Biochemist: What surface does this minibinder cover on its target, a Streptomyces recombinase family protein?

Target: MRPSTPRSSRPYLTGAAALVAQHLTRRRTALNQAVFLRPLSTRMPRVISYVRTTPGTDPDPVFTRLRGFARLHDWHVGHELYDTAGDTPQESIAWQRARRLMHEGFADGVVVPDRSHISGDDRAYLAEIEFVGERQCFTALLVPESEL

Starting binder: MKKITFKAIVFKKGNGTIKQFGLKPGDKPIKILPNEEPSPEQTFEADRLPTQEELDLITEYLRDLAEDNGYELVKVIIELEN

Predicted complex (target, then binder):
Amino acid sequence: MRPSTPRSSRPYLTGAAALVAQHLTRRRTALNQAVFLRPLSTRMPRVISYVRTTPGTDPDPVFTRLRGFARLHDWHVGHELYDTAGDTPQESIAWQRARRLMHEGFADGVVVPDRSHISGDDRAYLAEIEFVGERQCFTALLVPESEL
Amino acid sequence: MKKITFKAIVFKKGNGTIKQFGLKPGDKPIKILPNEEPSPEQTFEADRLPTQEELDLITEYLRDLAEDNGYELVKVIIELEN
């Protein structure tokens, strides 16, 4: 018996990680549902589009996709924010501005391509989506955590 | 490939039902009453053991699932198959 290629053909490689991803998706969905079940607002939800890119990478193609996603949901994009630096959400200047906009009532949610733009650390990520939910805002992803 | 099985031992609220979905080697079984719900047992194949942080998050996940089905999470058992 010889070792198989371990990285590219293993549907169960991330068994524990797959359960964690399911947990994250379930938690975010529950937080969003609590926001959407609140008493009716008569205005279109306003969202922040947020992206994290590497330095020198143009974020505009990603913002174009986020605009399309928001339009499908009848959400208005009020801000497009991005970071190229900072290792944590706390160090990410544009993310901290997104937090302030949601805290102060200038947005109803944030739209992000996937969880890695907020944080690759599971606990840090959970803390951020819980902060957003506590401000009665939603967190929407183009690609859910369980689908990565 | 290793198979990792997560088993939740749960208690159903409101009627005193004790439900046990798995045992680790060496544990004595507790009394098991009729099972009203499928076990939240999850079996995965992996090339590594879970980290402690992953185990903590999985425990949160299993607790949430148990509570959604009217149970309280009692214990999580992790079994490895060679």
């Amino acid at each position: 018996m010889r070792p198989s290629t371990p990285r590219s053909s293993r549907p169960y490689l991330t068994g524990a990680a797959a359960l964690v991803a399911q947990h994250l998706t379930r938690r975010r969905t529950a937080l969003n549902q609590a926001v959407f079940l609140r008493p009716l607002s008569t205005r279109m939800p306003r969202v922040i589009s947020y992206v994290r890119t590497t330095p020198g990478t143009d974020p505009d193609p990603v913002f174009t996709r986020l605009r399309g996603f928001a339009r499908l949901h009848d959400w208005h994009v009020g801000h497009e924010l991005y970071d190229t630096a900072g290792d944590t959400p706390q160090e990410s200047i544009a993310w901290q501005r997104a937090r302030r906009l949601m805290h102060e009532g200038f947005a109803d949610g944030v739209v992000v391509p996937d969880r890695s733009h907020i944080s690759g650390d599971d606990r840090a990520y959970l803390a951020e989506i819980e902060f957003v939910g506590e401000r009665q805002c939603f967190t929407a992803l183009l690609v859910p955590e369980s689908e990565l | 490939m290793k198979k990792i099985t997560f088993k939740a031992i749960v208690f159903k609220k409101g009627n005193g039902t004790i439900k046990q979905f798995g045992l680790k080697p060496g544990d004595k079984p507790i009394k098991i009453l009729p099972n009203e719900e499928p076990s939240p047992e999850q079996t995965f194949e992996a090339d590594r053991l879970p980290t402690q942080e992953e185990l903590d998050l999985i425990t949160e996940y299993l607790r949430d699932l148990a509570e959604d089905n009217g149970y309280e999470l009692v214990k999580v058992i992790i079994e490895l198959e060679n």

Structural biologist: Mainly the target's helical stretch from A16 to R27, the adjoining loop residue G15, and a charged patch at D121, D122 and R123. Every structure and outcome here is computed, with nothing measured in an assay.

Biochemist: What do the binder substitutions G16->I, F21->D and E45->P do?

Structural biologist: Predicted binding is much stronger, making this variant the incumbent. In strand 2, I16 rests against target G15 and A16, where glycine has no steady contact; position 21 stays uninvolved. Loop residue 45 goes from grazing target G15 to a backbone hydrogen bond with it. Added packing and a stiffer loop may help, but the credit cannot be divided.

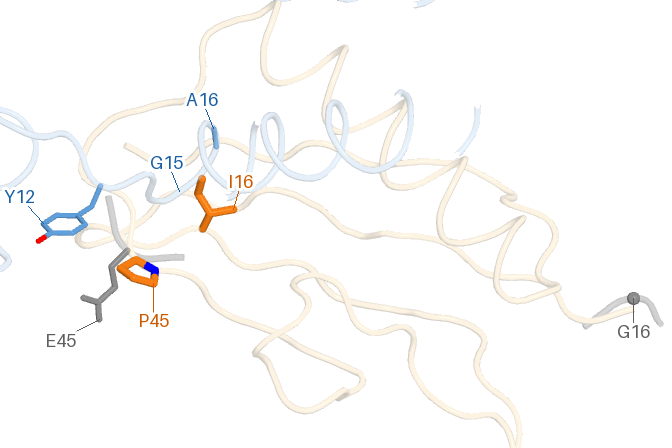
E45->P and G16->I near target Y12, G15 and A16, with old side chains gray, new ones orange and target residues blue. Dashes in these pictures mark polar contacts in a single prediction; some don't hold up in repeat predictions, and the text doesn't count them.

Biochemist: And K2->R, P45->D, Y61->F and L80->F?

Structural biologist: That variant scores far below the incumbent. D45 keeps the backbone bond, F61 in the helix keeps tyrosine's partners, and positions 2 and 80 lie outside the interface. Those sites offer no explanation, although binder I16 and P34 lose their packing.

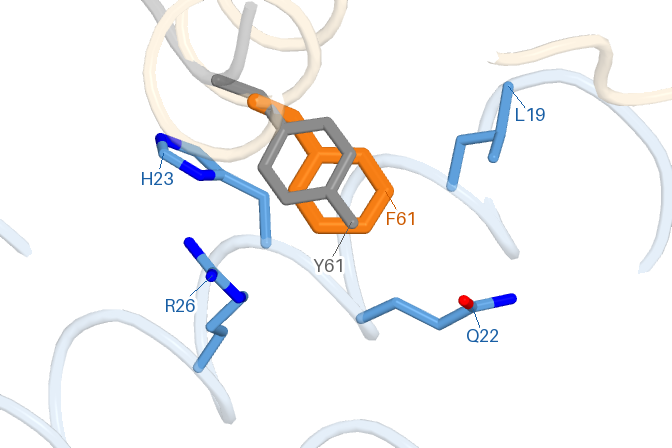
Y61->F beside target L19, Q22, H23 and R26.

Biochemist: How about P45->E, Y61->H and D68->E?

Structural biologist: Together they are predicted to diminish binding sharply. Y61 spans target L19, Q22, H23 and R26, whereas the smaller histidine reaches only Q22 and H23. The backbone bond at 45 and the salt bridge from 68 to target R26 survive, so lost packing, including at binder I16 and P34, is the likelier cause.

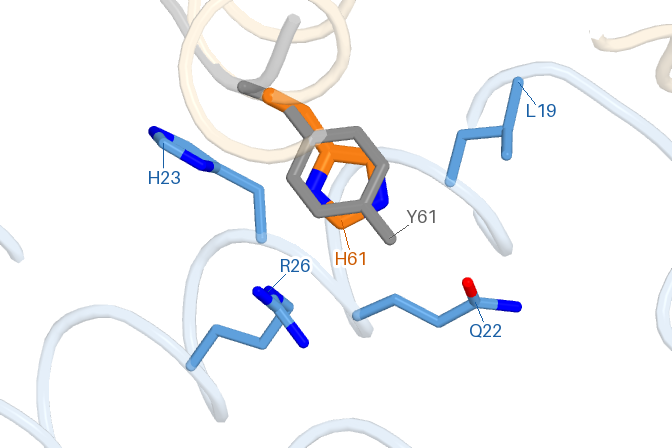
Y61->H with target L19, Q22, H23 and R26.

Biochemist: What comes of E53->R, L57->N, Y61->H and D68->Q in the helix?

Structural biologist: A far poorer predicted binder, with no reliable placement. The incumbent's L57 lies against target V20, H23, D122 and R123. Polar asparagine probably replaces that packing badly, and neutral Q68 cannot form a salt bridge.

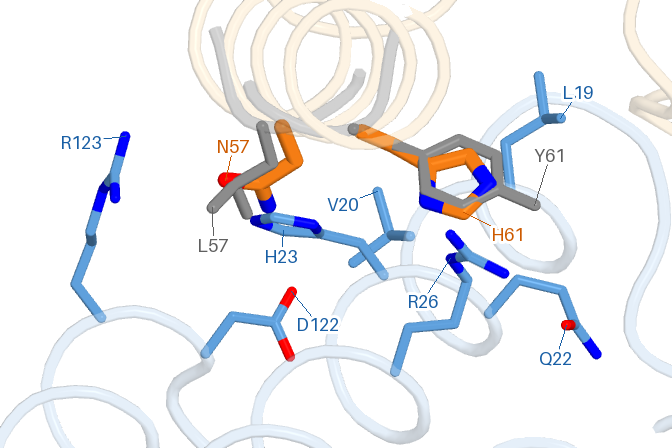
L57->N and Y61->H overlaid on the incumbent's pose, near target L19, V20, H23 and R123.

Biochemist: And L57->I, E60->A, Y61->I and L65->Y?

Structural biologist: Predicted binding is much weaker, and the new contacts are uncertain. Alanine cannot reproduce E60's hydrogen bond to target H23 or salt bridge to R123. Losing the ring at 61, or enlarging L65 against target R26, may also matter.

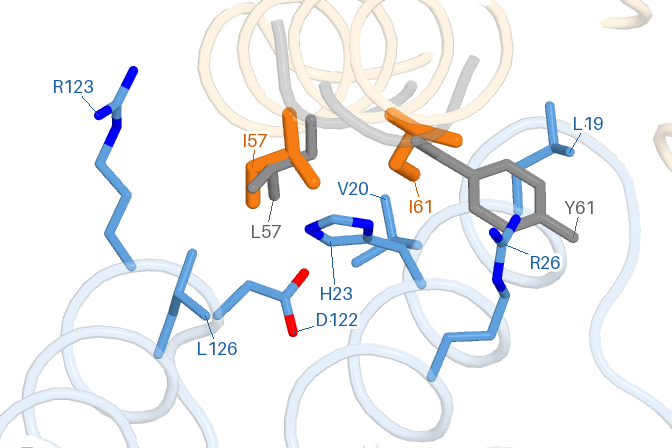
L57->I and Y61->I among target L19, V20, H23, R26 and R123.

Biochemist: What about D21->Y, P34->E, N35->D and Y61->H?

Structural biologist: This set is predicted to be very harmful, leaving no trustworthy pose. It removes the loop proline touching target Q22 and shrinks the ring at 61. Those seem likelier causes than binder positions 21 and 35, which lack steady contacts in the incumbent.

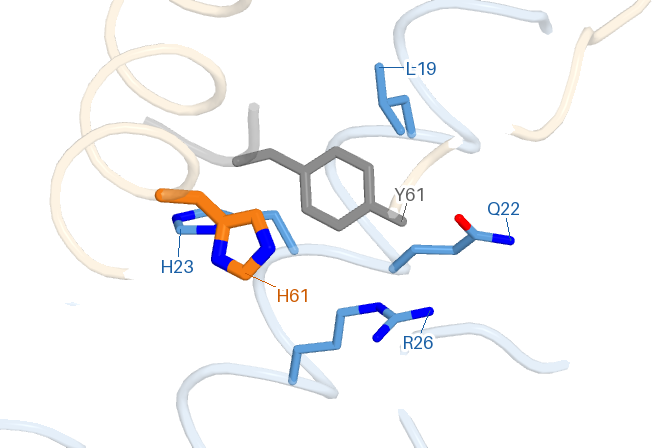
Y61->H alongside target L19, Q22, H23 and R26.

Biochemist: How do I16->S, L57->R and D68->W fare?

Structural biologist: They score far below the incumbent, without a dependable placement. Serine offers less surface to target G15 and A16, arginine brings charge near target V20, and tryptophan cannot pair ionically with target R26. Any of these could contribute.

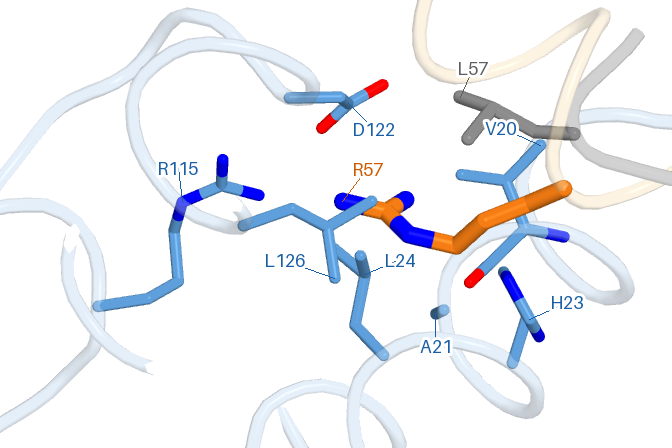
L57->R overlaid on the incumbent's pose, near target V20, H23, D122 and L126.

Biochemist: And I32->L, D64->N and L65->F?

Structural biologist: Predicted binding is again much weaker. Loop position 32 and helix position 64 remain marginal, and F65 meets target R26 as leucine does. Binder I16, P34 and L57 lose contact with target G15, Q22 and H23 respectively, suggesting a shifted fit.

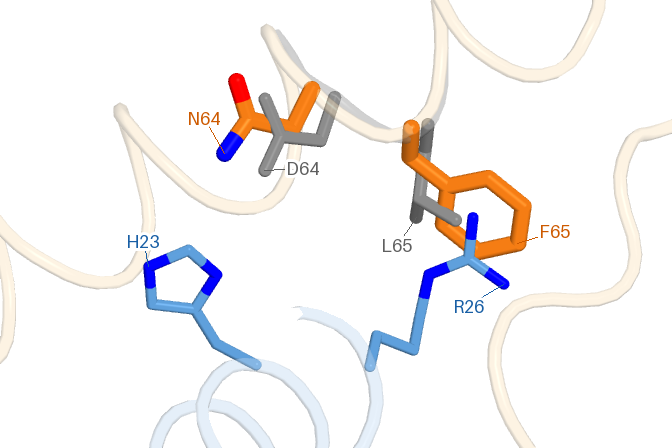
L65->F and D64->N beside target H23 and R26.

Biochemist: What happens with I16->V, L33->E and D64->K?

Structural biologist: They are predicted to diminish binding greatly, and the pose is unresolved. The incumbent's loop residue L33 covers target L19 and Q22, and a carboxylate probably suits that leucine poorly. K64 might also repel target R26.

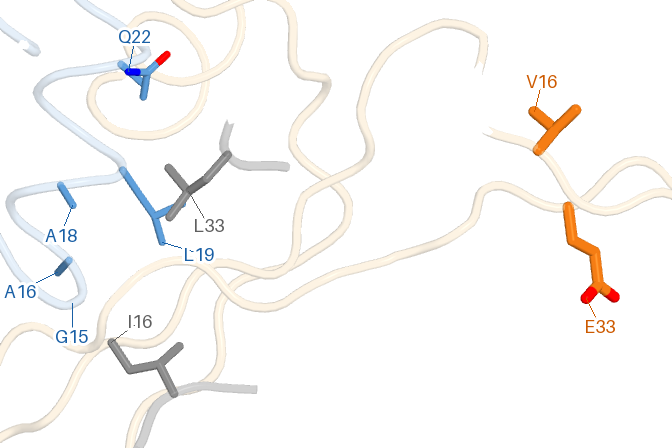
I16->V and L33->E overlaid on the incumbent's pose, near target G15, A16, L19 and Q22.

Biochemist: And P45->E, I58->M and D64->H?

Structural biologist: This is a much poorer predicted binder, with no credible pose to inspect. In the incumbent's helix, I58 nestles against target A16 and L19. Flexible methionine and a loop without proline might hold that region less firmly.

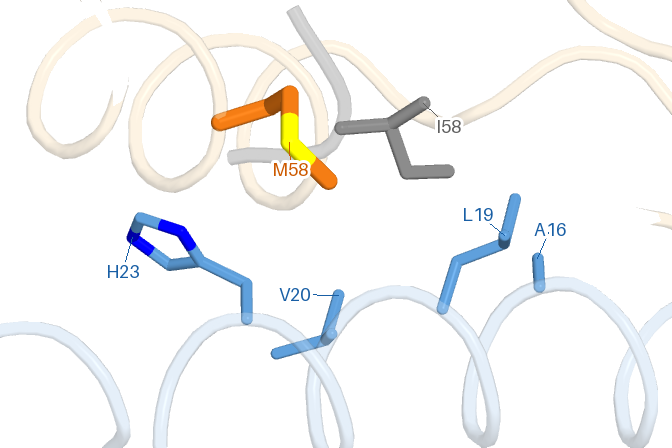
I58->M near target A16, L19, V20 and H23.

Biochemist: What of E53->A, E60->D and D64->E?

Structural biologist: The variant scores far below the incumbent, despite a new salt bridge from E64 to target R26. The shorter D60 still pairs with target R123 but loses H23, while A53 gives up packing against R123. Reach may matter as well as charge.

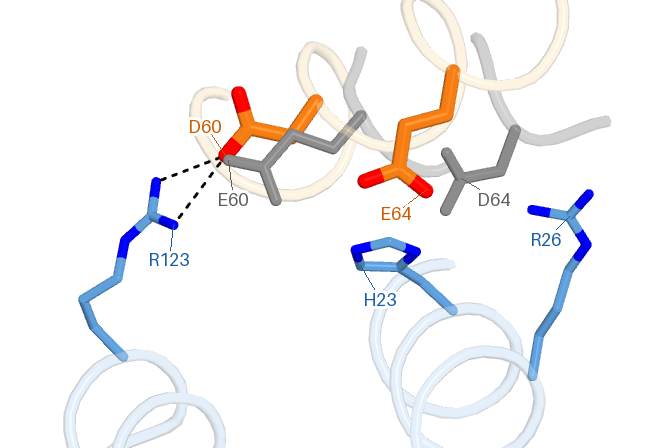
E60->D and D64->E with target H23, R26 and R123.

Biochemist: How about P34->L, L57->I, I58->L and E60->W?

Structural biologist: That combination is predicted to be very harmful. L34 still touches target Q22, but I57 loses target R123, L58 loses target A16, and W60 merely brushes target H23, without glutamate's polar bonds. Shape may count even between isomers, though tryptophan confounds the comparison.

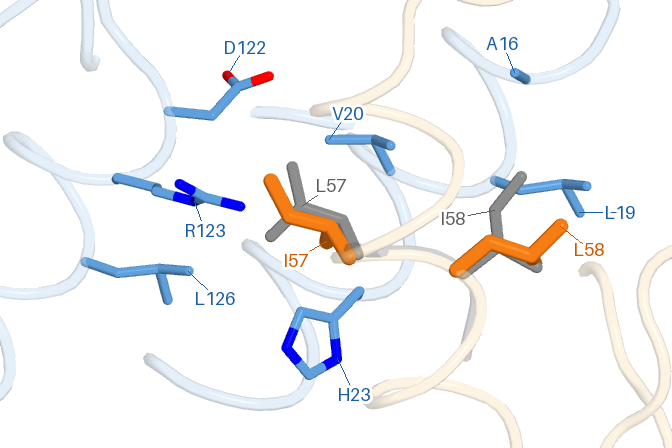
L57->I and I58->L among target A16, L19, V20, H23 and R123.

Biochemist: And I16->F, E53->D and I58->L?

Structural biologist: Predicted binding is far weaker. Both original isoleucines touch target A16, so a bulky ring and altered branching might spoil that fit. Without a reliable pose, the contacts cannot settle it.

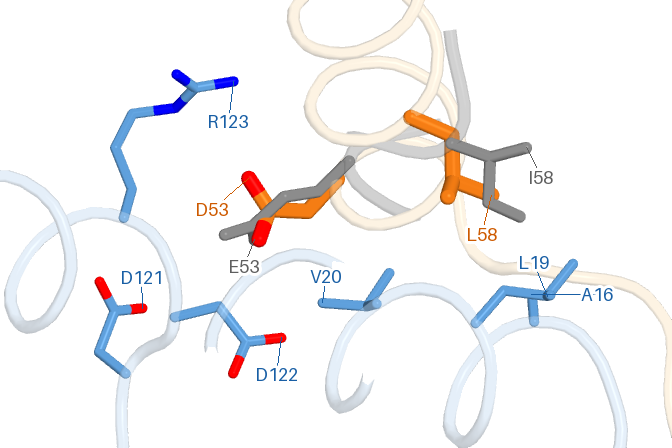
I58->L and E53->D near target A16, L19, D121 and R123.

Biochemist: What do E53->R, L57->K and E60->P give?

Structural biologist: A much poorer predicted binder whose placement is uncertain. Lysine puts charge where leucine meets target V20. Proline removes the acid that pairs with target R123 and may distort the binder's helix.

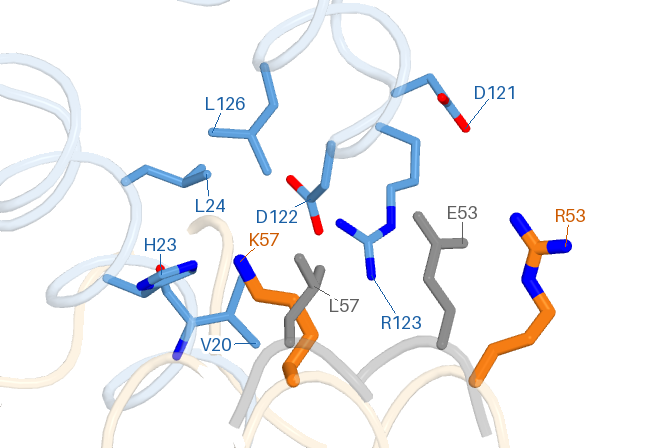
E53->R and L57->K overlaid on the incumbent's pose, near target V20, D121, D122 and R123.

Biochemist: And F44->Y, E53->D, Y61->F and D68->E?

Structural biologist: These are predicted to boost binding, and the variant becomes the incumbent. In strand 3, Y44 gains packing against target L19. F61 retains tyrosine's partners, and E68 keeps the bridge to target R26. D53 stays near the like-charged target D121 and loses R123, while binder E54 approaches target D122 and binder I16 loses target G15. Better coverage of target L19 may outweigh those costs, but no substitution is isolated.

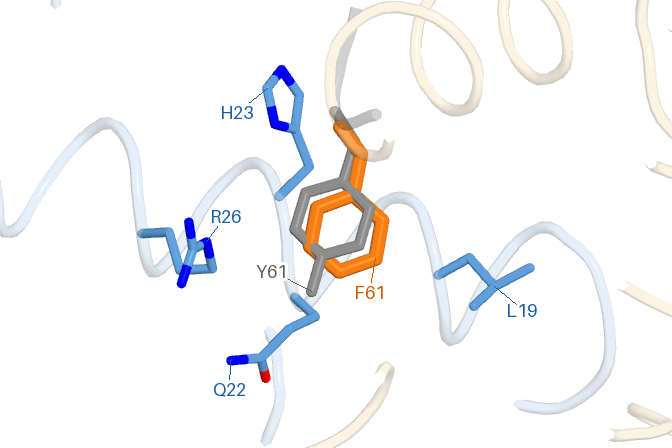
Y61->F among target L19, Q22, H23 and R26.

Biochemist: What about I32->M, L33->Q and F61->W?

Structural biologist: Predicted binding is much weaker than the new incumbent's. M32 loses a glancing contact with target L19, and Q33 only skims it, where leucine covers both L19 and Q22. W61 keeps target L19 and H23 but loses Q22 and R26, so the larger ring may fit less well.

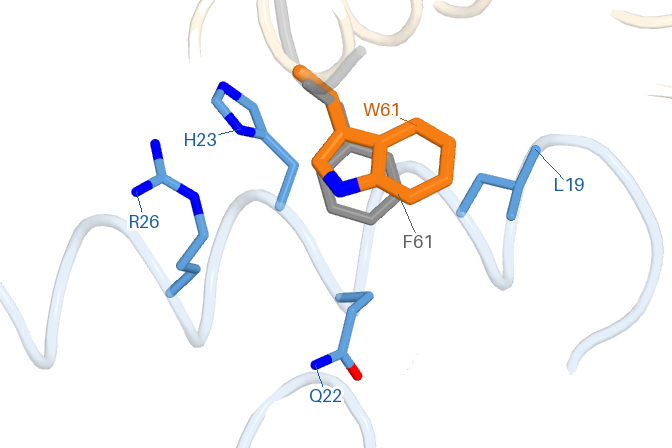
F61->W beside target L19, Q22, H23 and R26.

Biochemist: Which design is best overall?

Structural biologist: The one carrying G16->I, F21->D, F44->Y, E45->P, E53->D, Y61->F and D68->E, whose predicted binding is far stronger than the starting binder's.

Final sequence: MKKITFKAIVFKKGNITIKQDGLKPGDKPIKILPNEEPSPEQTYPADRLPTQDELDLITEFLRDLAEENGYELVKVIIELEN

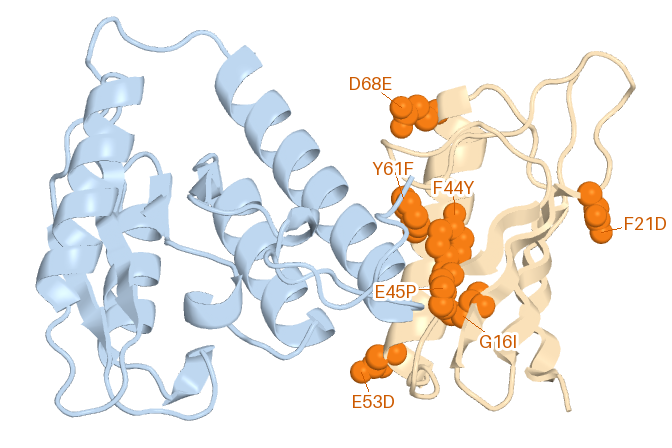
The final complex, with the target pale blue, the binder pale orange and side chains differing from the start as orange spheres.

Biochemist: So what does this target want from a binder?

Structural biologist: The predictions favor hydrophobic cover over target A16, L19 and V20, supplied by binder I16, I18, L33, Y44, L57 and I58. Phenylalanine or tyrosine suits binder position 61, reaching from target L19 to R26, and P45's backbone bonds to target G15. Acids belong opposite the arginines, with binder E60, D64 and E68 pairing with target R123, R27 and R26 respectively.

They disfavor variants with polar residues at binder positions 33 or 57, histidine, isoleucine or tryptophan at 61, or replacements for I16, I58 or E60. Because every variant combines substitutions, each of these preferences remains an inference.